# Mutational analysis of a nanobody designed against a VapC toxin

The target was a type II toxin-antitoxin system VapC family toxin from Alphaproteobacteria.

Target sequence: MSIAVLDSSAFLALVYGETGGEIVAERCRNGLMSTVNYSEVLTKQVERSQLGGAVTRYAKFLEIAIVDFDRELAEATAQLRRITRDRGLSFGDRACLALAIREKGYVLTADQAWKGLDVGCDIEMIR

Starting nanobody, numbered sequentially: QVQLQESGGGLVQPGGSLRLSCAASGTTLSIFGVGWYRQAPGKERELVASIISKSIKFYAESVEGRFTISRDNVKNTLYLQMNSLKPEDTAMYYCRDGPRDSWGQGTQVTVSS

Predicted structure:
Amino acid sequence: MSIAVLDSSAFLALVYGETGGEIVAERCRNGLMSTVNYSEVLTKQVERSQLGGAVTRYAKFLEIAIVDFDRELAEATAQLRRITRDRGLSFGDRACLALAIREKGYVLTADQAWKGLDVGCDIEMIR
Amino acid sequence: QVQLQESGGGLVQPGGSLRLSCAASGTTLSIFGVGWYRQAPGKERELVASIISKSIKFYAESVEGRFTISRDNVKNTLYLQMNSLKPEDTAMYYCRDGPRDSWGQGTQVTVSS
Repeated sequence: MSIAVLDSSAFLALVYGETGGEIVAERCRNGLMSTVNYSEVLTKQVERSQLGGAVTRYAKFLEIAIVDFDRELAEATAQLRRITRDRGLSFGDRACLALAIREKGYVLTADQAWKGLDVGCDIEMIR
Repeated sequence: QVQLQESGGGLVQPGGSLRLSCAASGTTLSIFGVGWYRQAPGKERELVASIISKSIKFYAESVEGRFTISRDNVKNTLYLQMNSLKPEDTAMYYCRDGPRDSWGQGTQVTVSS
């Protein structure tokens, strides 16, 4: 039973009610999200004013743990550049992946750039 | 593609109840990601309640225990039962189908003595 680690696109699908958000909702209890990805989601909330604080409320309600991006994860994120460069995964994407690998979990994502990646953990597309 | 029409708003005294309806036409409401938002004058639109998965309904903290979201798939209609209304619940209430990114035009709820 693997722990779900959410990238920004998966959590945004949940918060904005996009297709696949229901999969995230059912999988994400006691899941994890890096503070890097959390900051990306909060940035979208600042840019869009439709949800007045909903990001924090959803994370608490669904018991998603927000995991600090520490030195170990920073080093792992850097190492992942070698095998993810072809797909154009961002810093935030690699931070998510590093956390998932460390925790022996899997990534939930809506971002098609992840599809079919062989990177040391399972990746589940929510749509 | 989907057209959403809210109804059931009105003027009500504090402590009162209203039931909002959102009738969908053109196509069937999405199964999940459907919900209610509200916007008071001068404030940002905020999420009030949503059906987010088969087992999970979300409620804003300010309405939890007082509001209940439900749906009738035969009537293709989303509902918001609003009990123990307070003046701070005064707002324009909007229905949304999230996957279709579609909004209704809103129905006004005014809670005043």

All structures and binding effects described here were predicted computationally, and none was measured.

## 1. K57L

Binder K57, in CDR2, made only marginal contact with target F61. Leucine was predicted to be tolerated, with no clear gain, and was not kept. It stayed equally peripheral, and salt bridges appearing elsewhere (binder E46 to target R57, binder E61 to target K60) brought no net benefit.

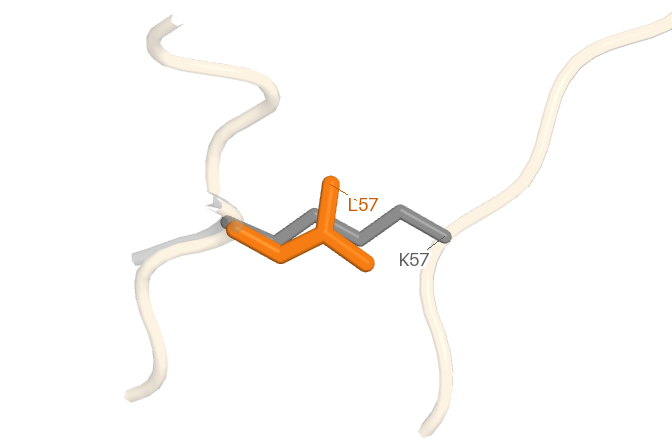
K57L, with the old side chain gray and the new one orange; target residues, blue in close-ups, are too distant to appear. These views use one predicted model apiece and draw its polar contacts as dashes; the text goes by what most predictions agree on, which may be fewer bonds.

## 2. S53Y

Binder S53, in CDR2, lay against the helical target residues E22 and E26 and hydrogen-bonded to E26. The tyrosine variant ranked far lower than the starting design. It could not be placed reliably on the target, perhaps because the ring did not fit where the small serine had.

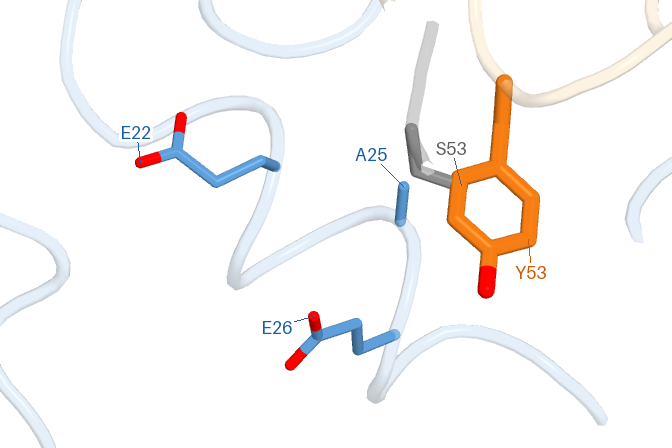
S53Y beside target E22, A25 and E26.

## 3. G98E

In the binder's CDR3, G98 grazed target Y16 and G17. Glutamate was expected to reduce affinity sharply. No dependable binding geometry emerged, suggesting that the loop needed glycine's flexibility or lacked room for a side chain.

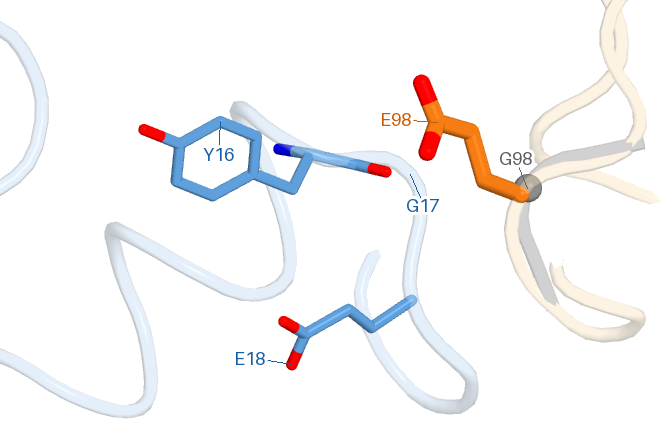
G98E overlaid on the earlier pose, with target Y16, G17 and E18.

## 4. S53D

Aspartate replaced binder S53, the hydrogen-bond partner of target E26. The mutation was predicted to be severely damaging. The binding mode became uncertain, plausibly because a hydroxyl donor had given way to a larger, negative group facing two glutamates.

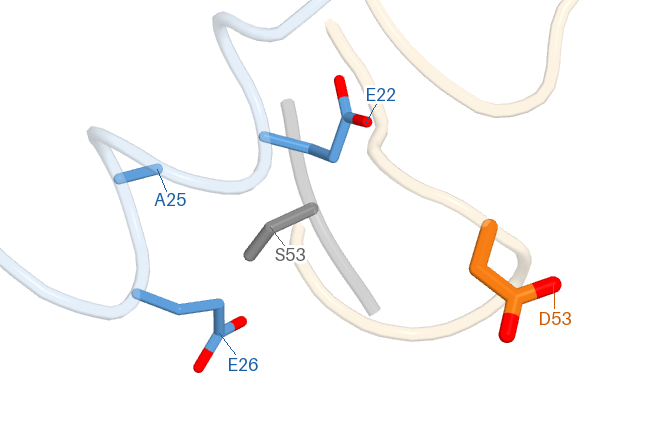
S53D overlaid on the earlier pose, with target E22, A25 and E26.

## 5. K57M

Binder K57, on the fringe of target F61, was changed to methionine. The ranking was essentially unchanged, and the starting design was retained. Like leucine, methionine only brushed that residue, implying that this side chain contributed little.

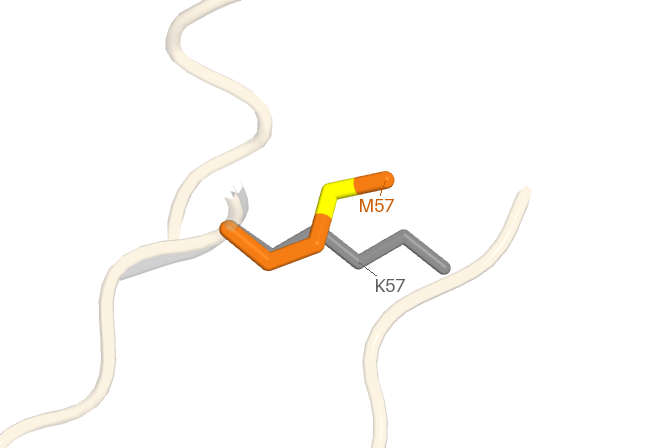
K57M, with no target residue near enough to draw.

## 6. S53I

Isoleucine took the place of binder S53 against target E22 and E26. This variant was predicted to bind much more weakly. It had no well-defined position on the target, possibly because a branched hydrocarbon added bulk without replacing the hydrogen bond.

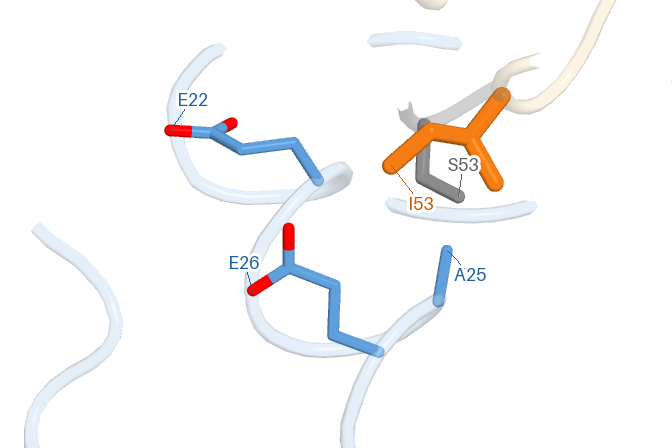
S53I beside target E22, A25 and E26.

## 7. F32Y

Binder F32, in CDR1, rested against target E22. With tyrosine the modelled interface improved, and the variant became the best design so far. Y32 kept that contact, while target R57 gained a salt bridge from binder E46 and a hydrogen bond to the backbone of binder L47. Binder P99 also settled against target G17. A more polar ring may have suited the neighbouring glutamate, although no hydrogen bond from the new hydroxyl was seen.

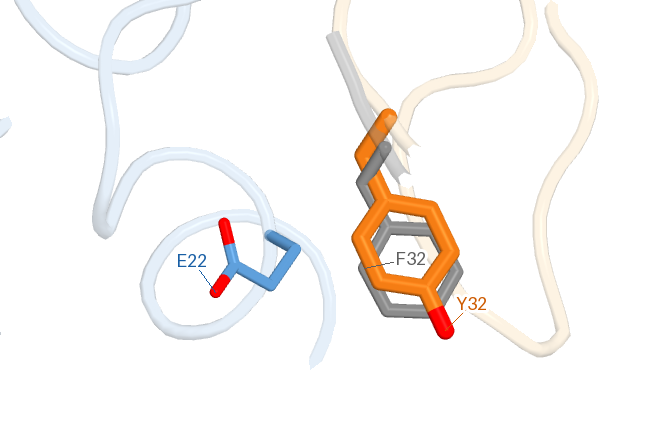
F32Y beside target E22.

## 8. S53V

With F32Y carried forward, valine replaced binder S53, which still contacted target E22 and E26. The variant ranked far below the best design so far. No reliable complex was obtained, suggesting that even a compact nonpolar group could not stand in for the hydroxyl.

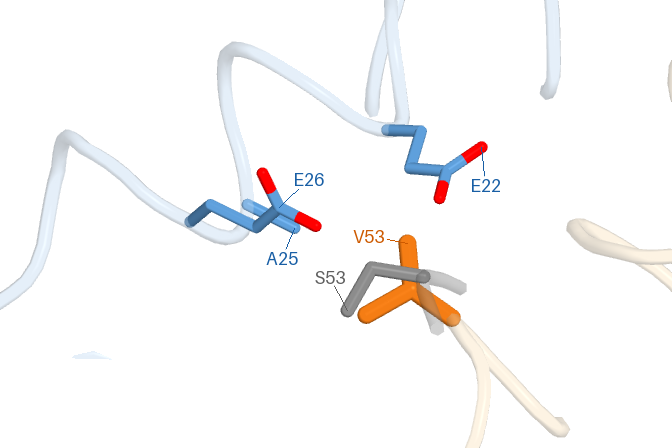
S53V beside target E22, A25 and E26.

## 9. S55N

Binder S55, in CDR2, hydrogen-bonded to target E26 through both backbone and side chain. Asparagine was expected to reduce affinity. It scarcely reached E26, probably because the longer amide could not reproduce serine's geometry. The contacts gained with F32Y also disappeared, although binder E44 now met target S49 and the backbone of binder Y59 bonded to target R57.

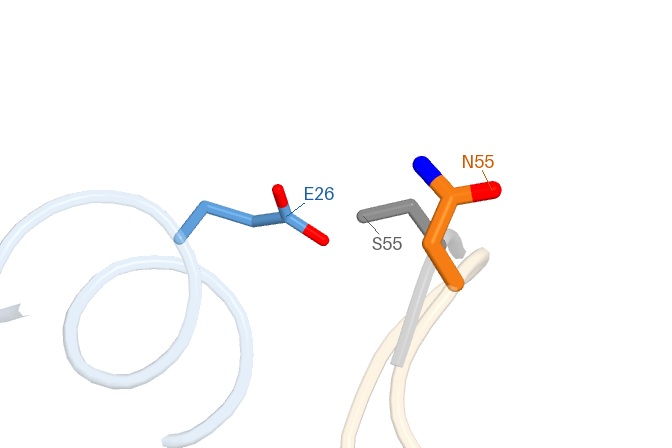
S55N beside target E26.

## 10. F58W

Binder F58, in CDR2, nestled against the helical target residues R57, Y58 and F61. The modelled interface deteriorated greatly with tryptophan. The new ring touched the same residues, but binder E46 and L47 lost their bonds to target R57, and binder I52 left target A25. The larger ring may have displaced its neighbours.

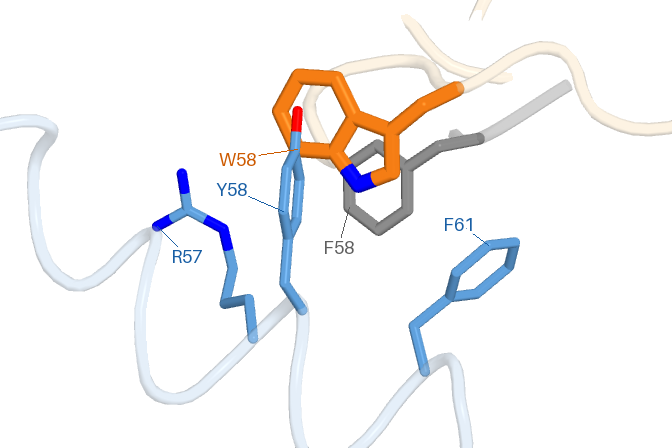
F58W among target R57, Y58 and F61.

## 11. P99Y

In CDR3, binder P99 lay against the target loop residue G17. Tyrosine was predicted to be highly damaging. Y99 formed a backbone-to-backbone hydrogen bond with target G17 and contacted target T19, so the contacts did not explain the decline.

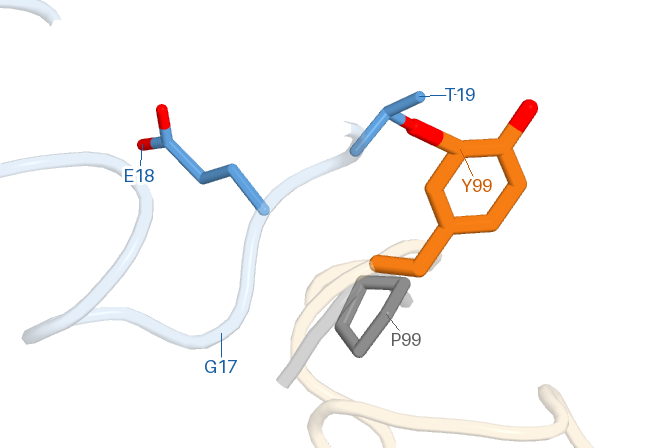
P99Y beside target G17, E18 and T19.

## 12. G98D

Aspartate was introduced at binder G98, which lightly touched target Y16 and G17. Much weaker binding was predicted. As with glutamate, the nanobody's placement became uncertain, which could reflect crowding, lost flexibility or the added charge.

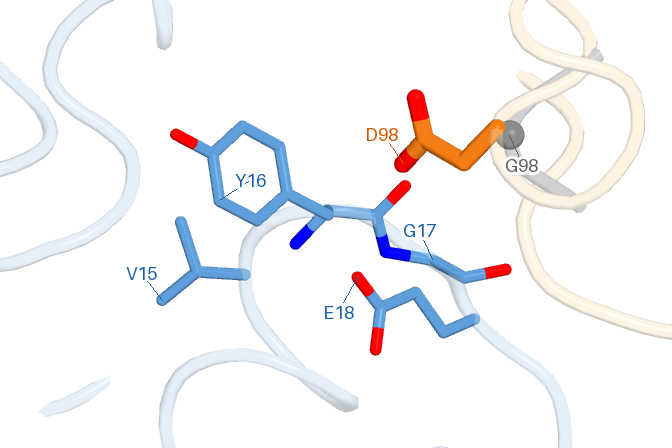
G98D overlaid on the earlier pose, with target V15, Y16, G17 and E18.

## 13. S53N

Binder S53, beside target E22 and bonded to target E26, was mutated to asparagine. The variant ranked much lower. No trustworthy arrangement was found even with this neutral hydrogen-bond donor, pointing to serine's small size and geometry as the likely requirement.

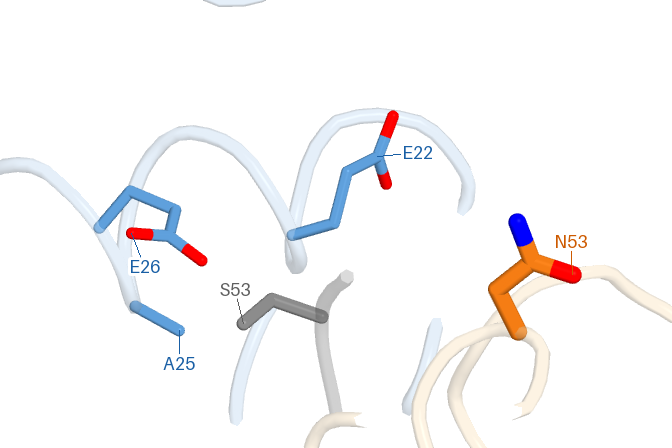
S53N overlaid on the earlier pose, with target E22, A25 and E26.

## 14. G98E

Glutamate again replaced binder G98 near target Y16 and G17, now in the F32Y background. A large loss of affinity was expected. The complex was again poorly defined, so F32Y had apparently not relaxed the constraint on this loop.

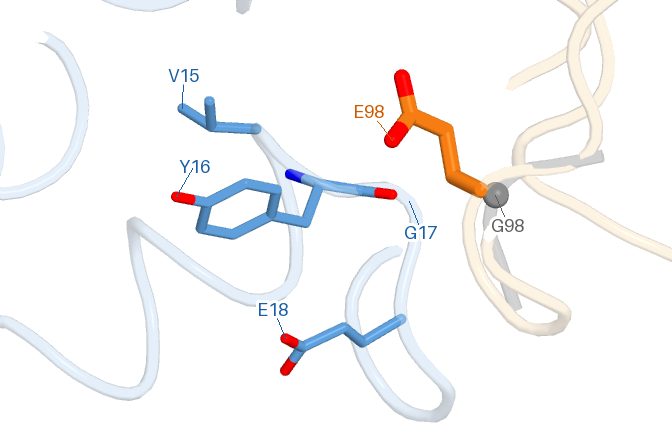
G98E overlaid on the earlier pose, with target V15, Y16, G17 and E18.

## 15. P99E

Binder P99, in contact with target G17, was changed to glutamate. The variant was predicted to bind more tightly, making F32Y+P99E the best design so far. E99 formed a backbone-to-backbone hydrogen bond with target G17 and lay against target E18, while binder R96 gained contact with target L51. Because tyrosine had made the same backbone bond, the benefit more likely came from a flexible, polar side chain suiting this loop, despite the nearby negative charge.

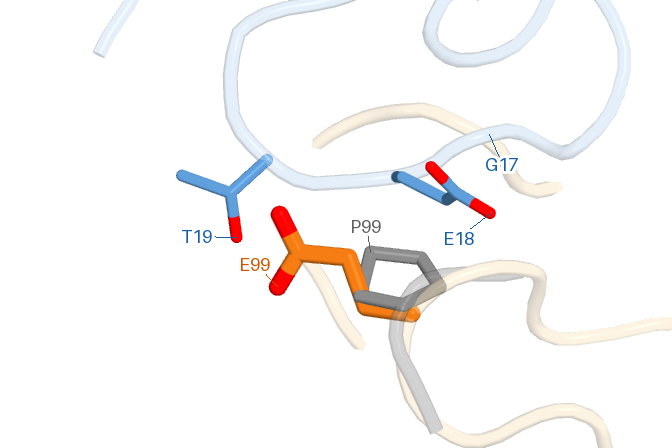
P99E beside target G17, E18 and T19.

## 16. F58W

In the F32Y+P99E background, tryptophan replaced binder F58 against target R57, Y58 and F61. The mutation was predicted to be strongly damaging. This time the nanobody could not be positioned with any certainty, consistent with a site too tight for the larger ring.

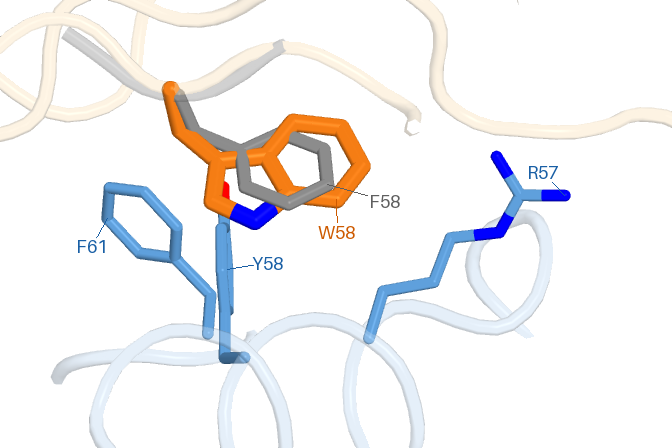
F58W overlaid on the earlier pose, with target R57, Y58 and F61.

## 17. E99I

Binder E99, bonded to the backbone of target G17 and touching target E18, became isoleucine. The modelled interface deteriorated markedly. I99 kept both interactions and added target T19, but binder L47 lost its backbone bond to target G52 and its contact with target A54. A hydrophobic, branched residue on this polar loop may have shifted the whole nanobody.

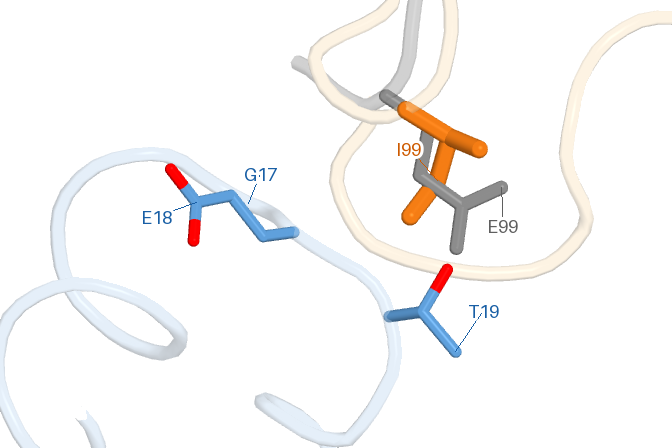
E99I beside target G17, E18 and T19.

## 18. R96L

Binder R96, in CDR3, hydrogen-bonded to the backbone of target Y16, touched target L51 and lay near the like-charged target R48. With leucine, the design ranked far lower. No reliable binding mode remained, suggesting that arginine's reach and hydrogen bond outweighed any repulsion.

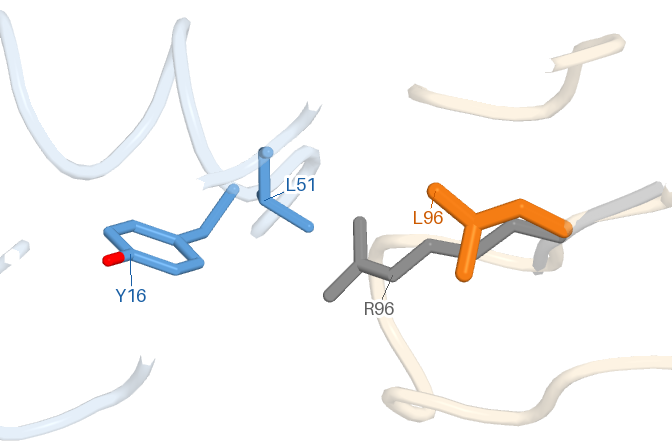
R96L overlaid on the earlier pose, with target Y16 and L51.

## 19. I52L

Binder I52, in CDR2, sat on a hydrophobic patch formed by target L14, A25 and Y58. Leucine was expected to enhance affinity and was kept. It retained target L14 and Y58 but gave up A25, while binder I56 gained contact with target E26. Moving the side-chain branch farther from the backbone may have let CDR2 seat better.

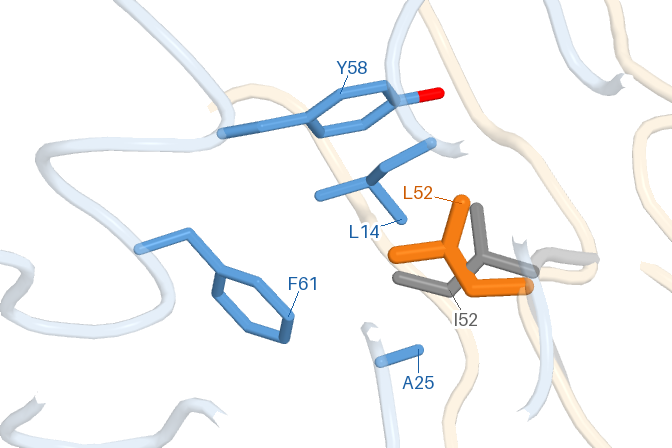
I52L among target L14, A25, Y58 and F61.

## Final design and target preferences

The best design overall was F32Y+I52L+P99E, which ranked far higher than the starting nanobody and had a confidently predicted interface.

Final sequence: QVQLQESGGGLVQPGGSLRLSCAASGTTLSIYGVGWYRQAPGKERELVASILSKSIKFYAESVEGRFTISRDNVKNTLYLQMNSLKPEDTAMYYCRDGERDSWGQGTQVTVSS

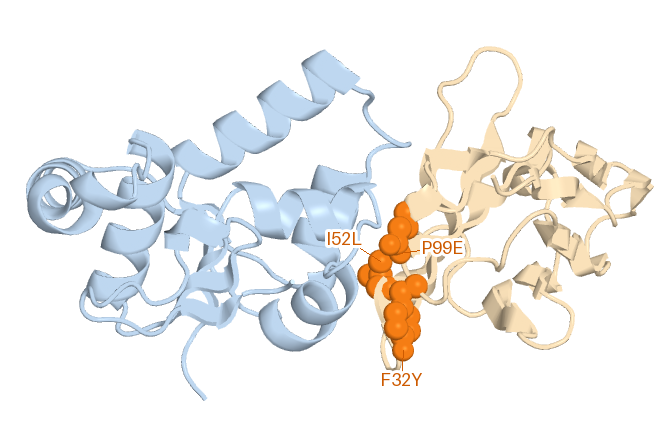
The final complex, with the target pale blue, the binder pale orange and the mutated side chains as orange spheres.

CDR2 carried much of the modelled interface. The predictions favoured serines at binder positions 53 and 55 to hydrogen-bond with target E26, leucine at 52 against target L14 and Y58, and phenylalanine at 58 against target R57, Y58 and F61. In CDR1, they preferred tyrosine at 32 beside target E22.

Along target Y16 to T19, they favoured arginine at binder position 96, glycine at 98 and glutamate at 99, which hydrogen-bonded to target T19 in the final model. The framework also contributed, though it was never mutated: binder Y37, L47 and W103 covered the region around target L51 and G52, while binder E46 and E61 formed salt bridges with target R57 and K60, respectively.

The predictions disfavoured larger side chains at binder positions 53, 55 and 58, acidic residues at 98, leucine at 96, and tyrosine or isoleucine at 99, whereas position 57 tolerated both replacements tried. Overall, they favoured preserving the close polar contacts and refining shape and polarity around them.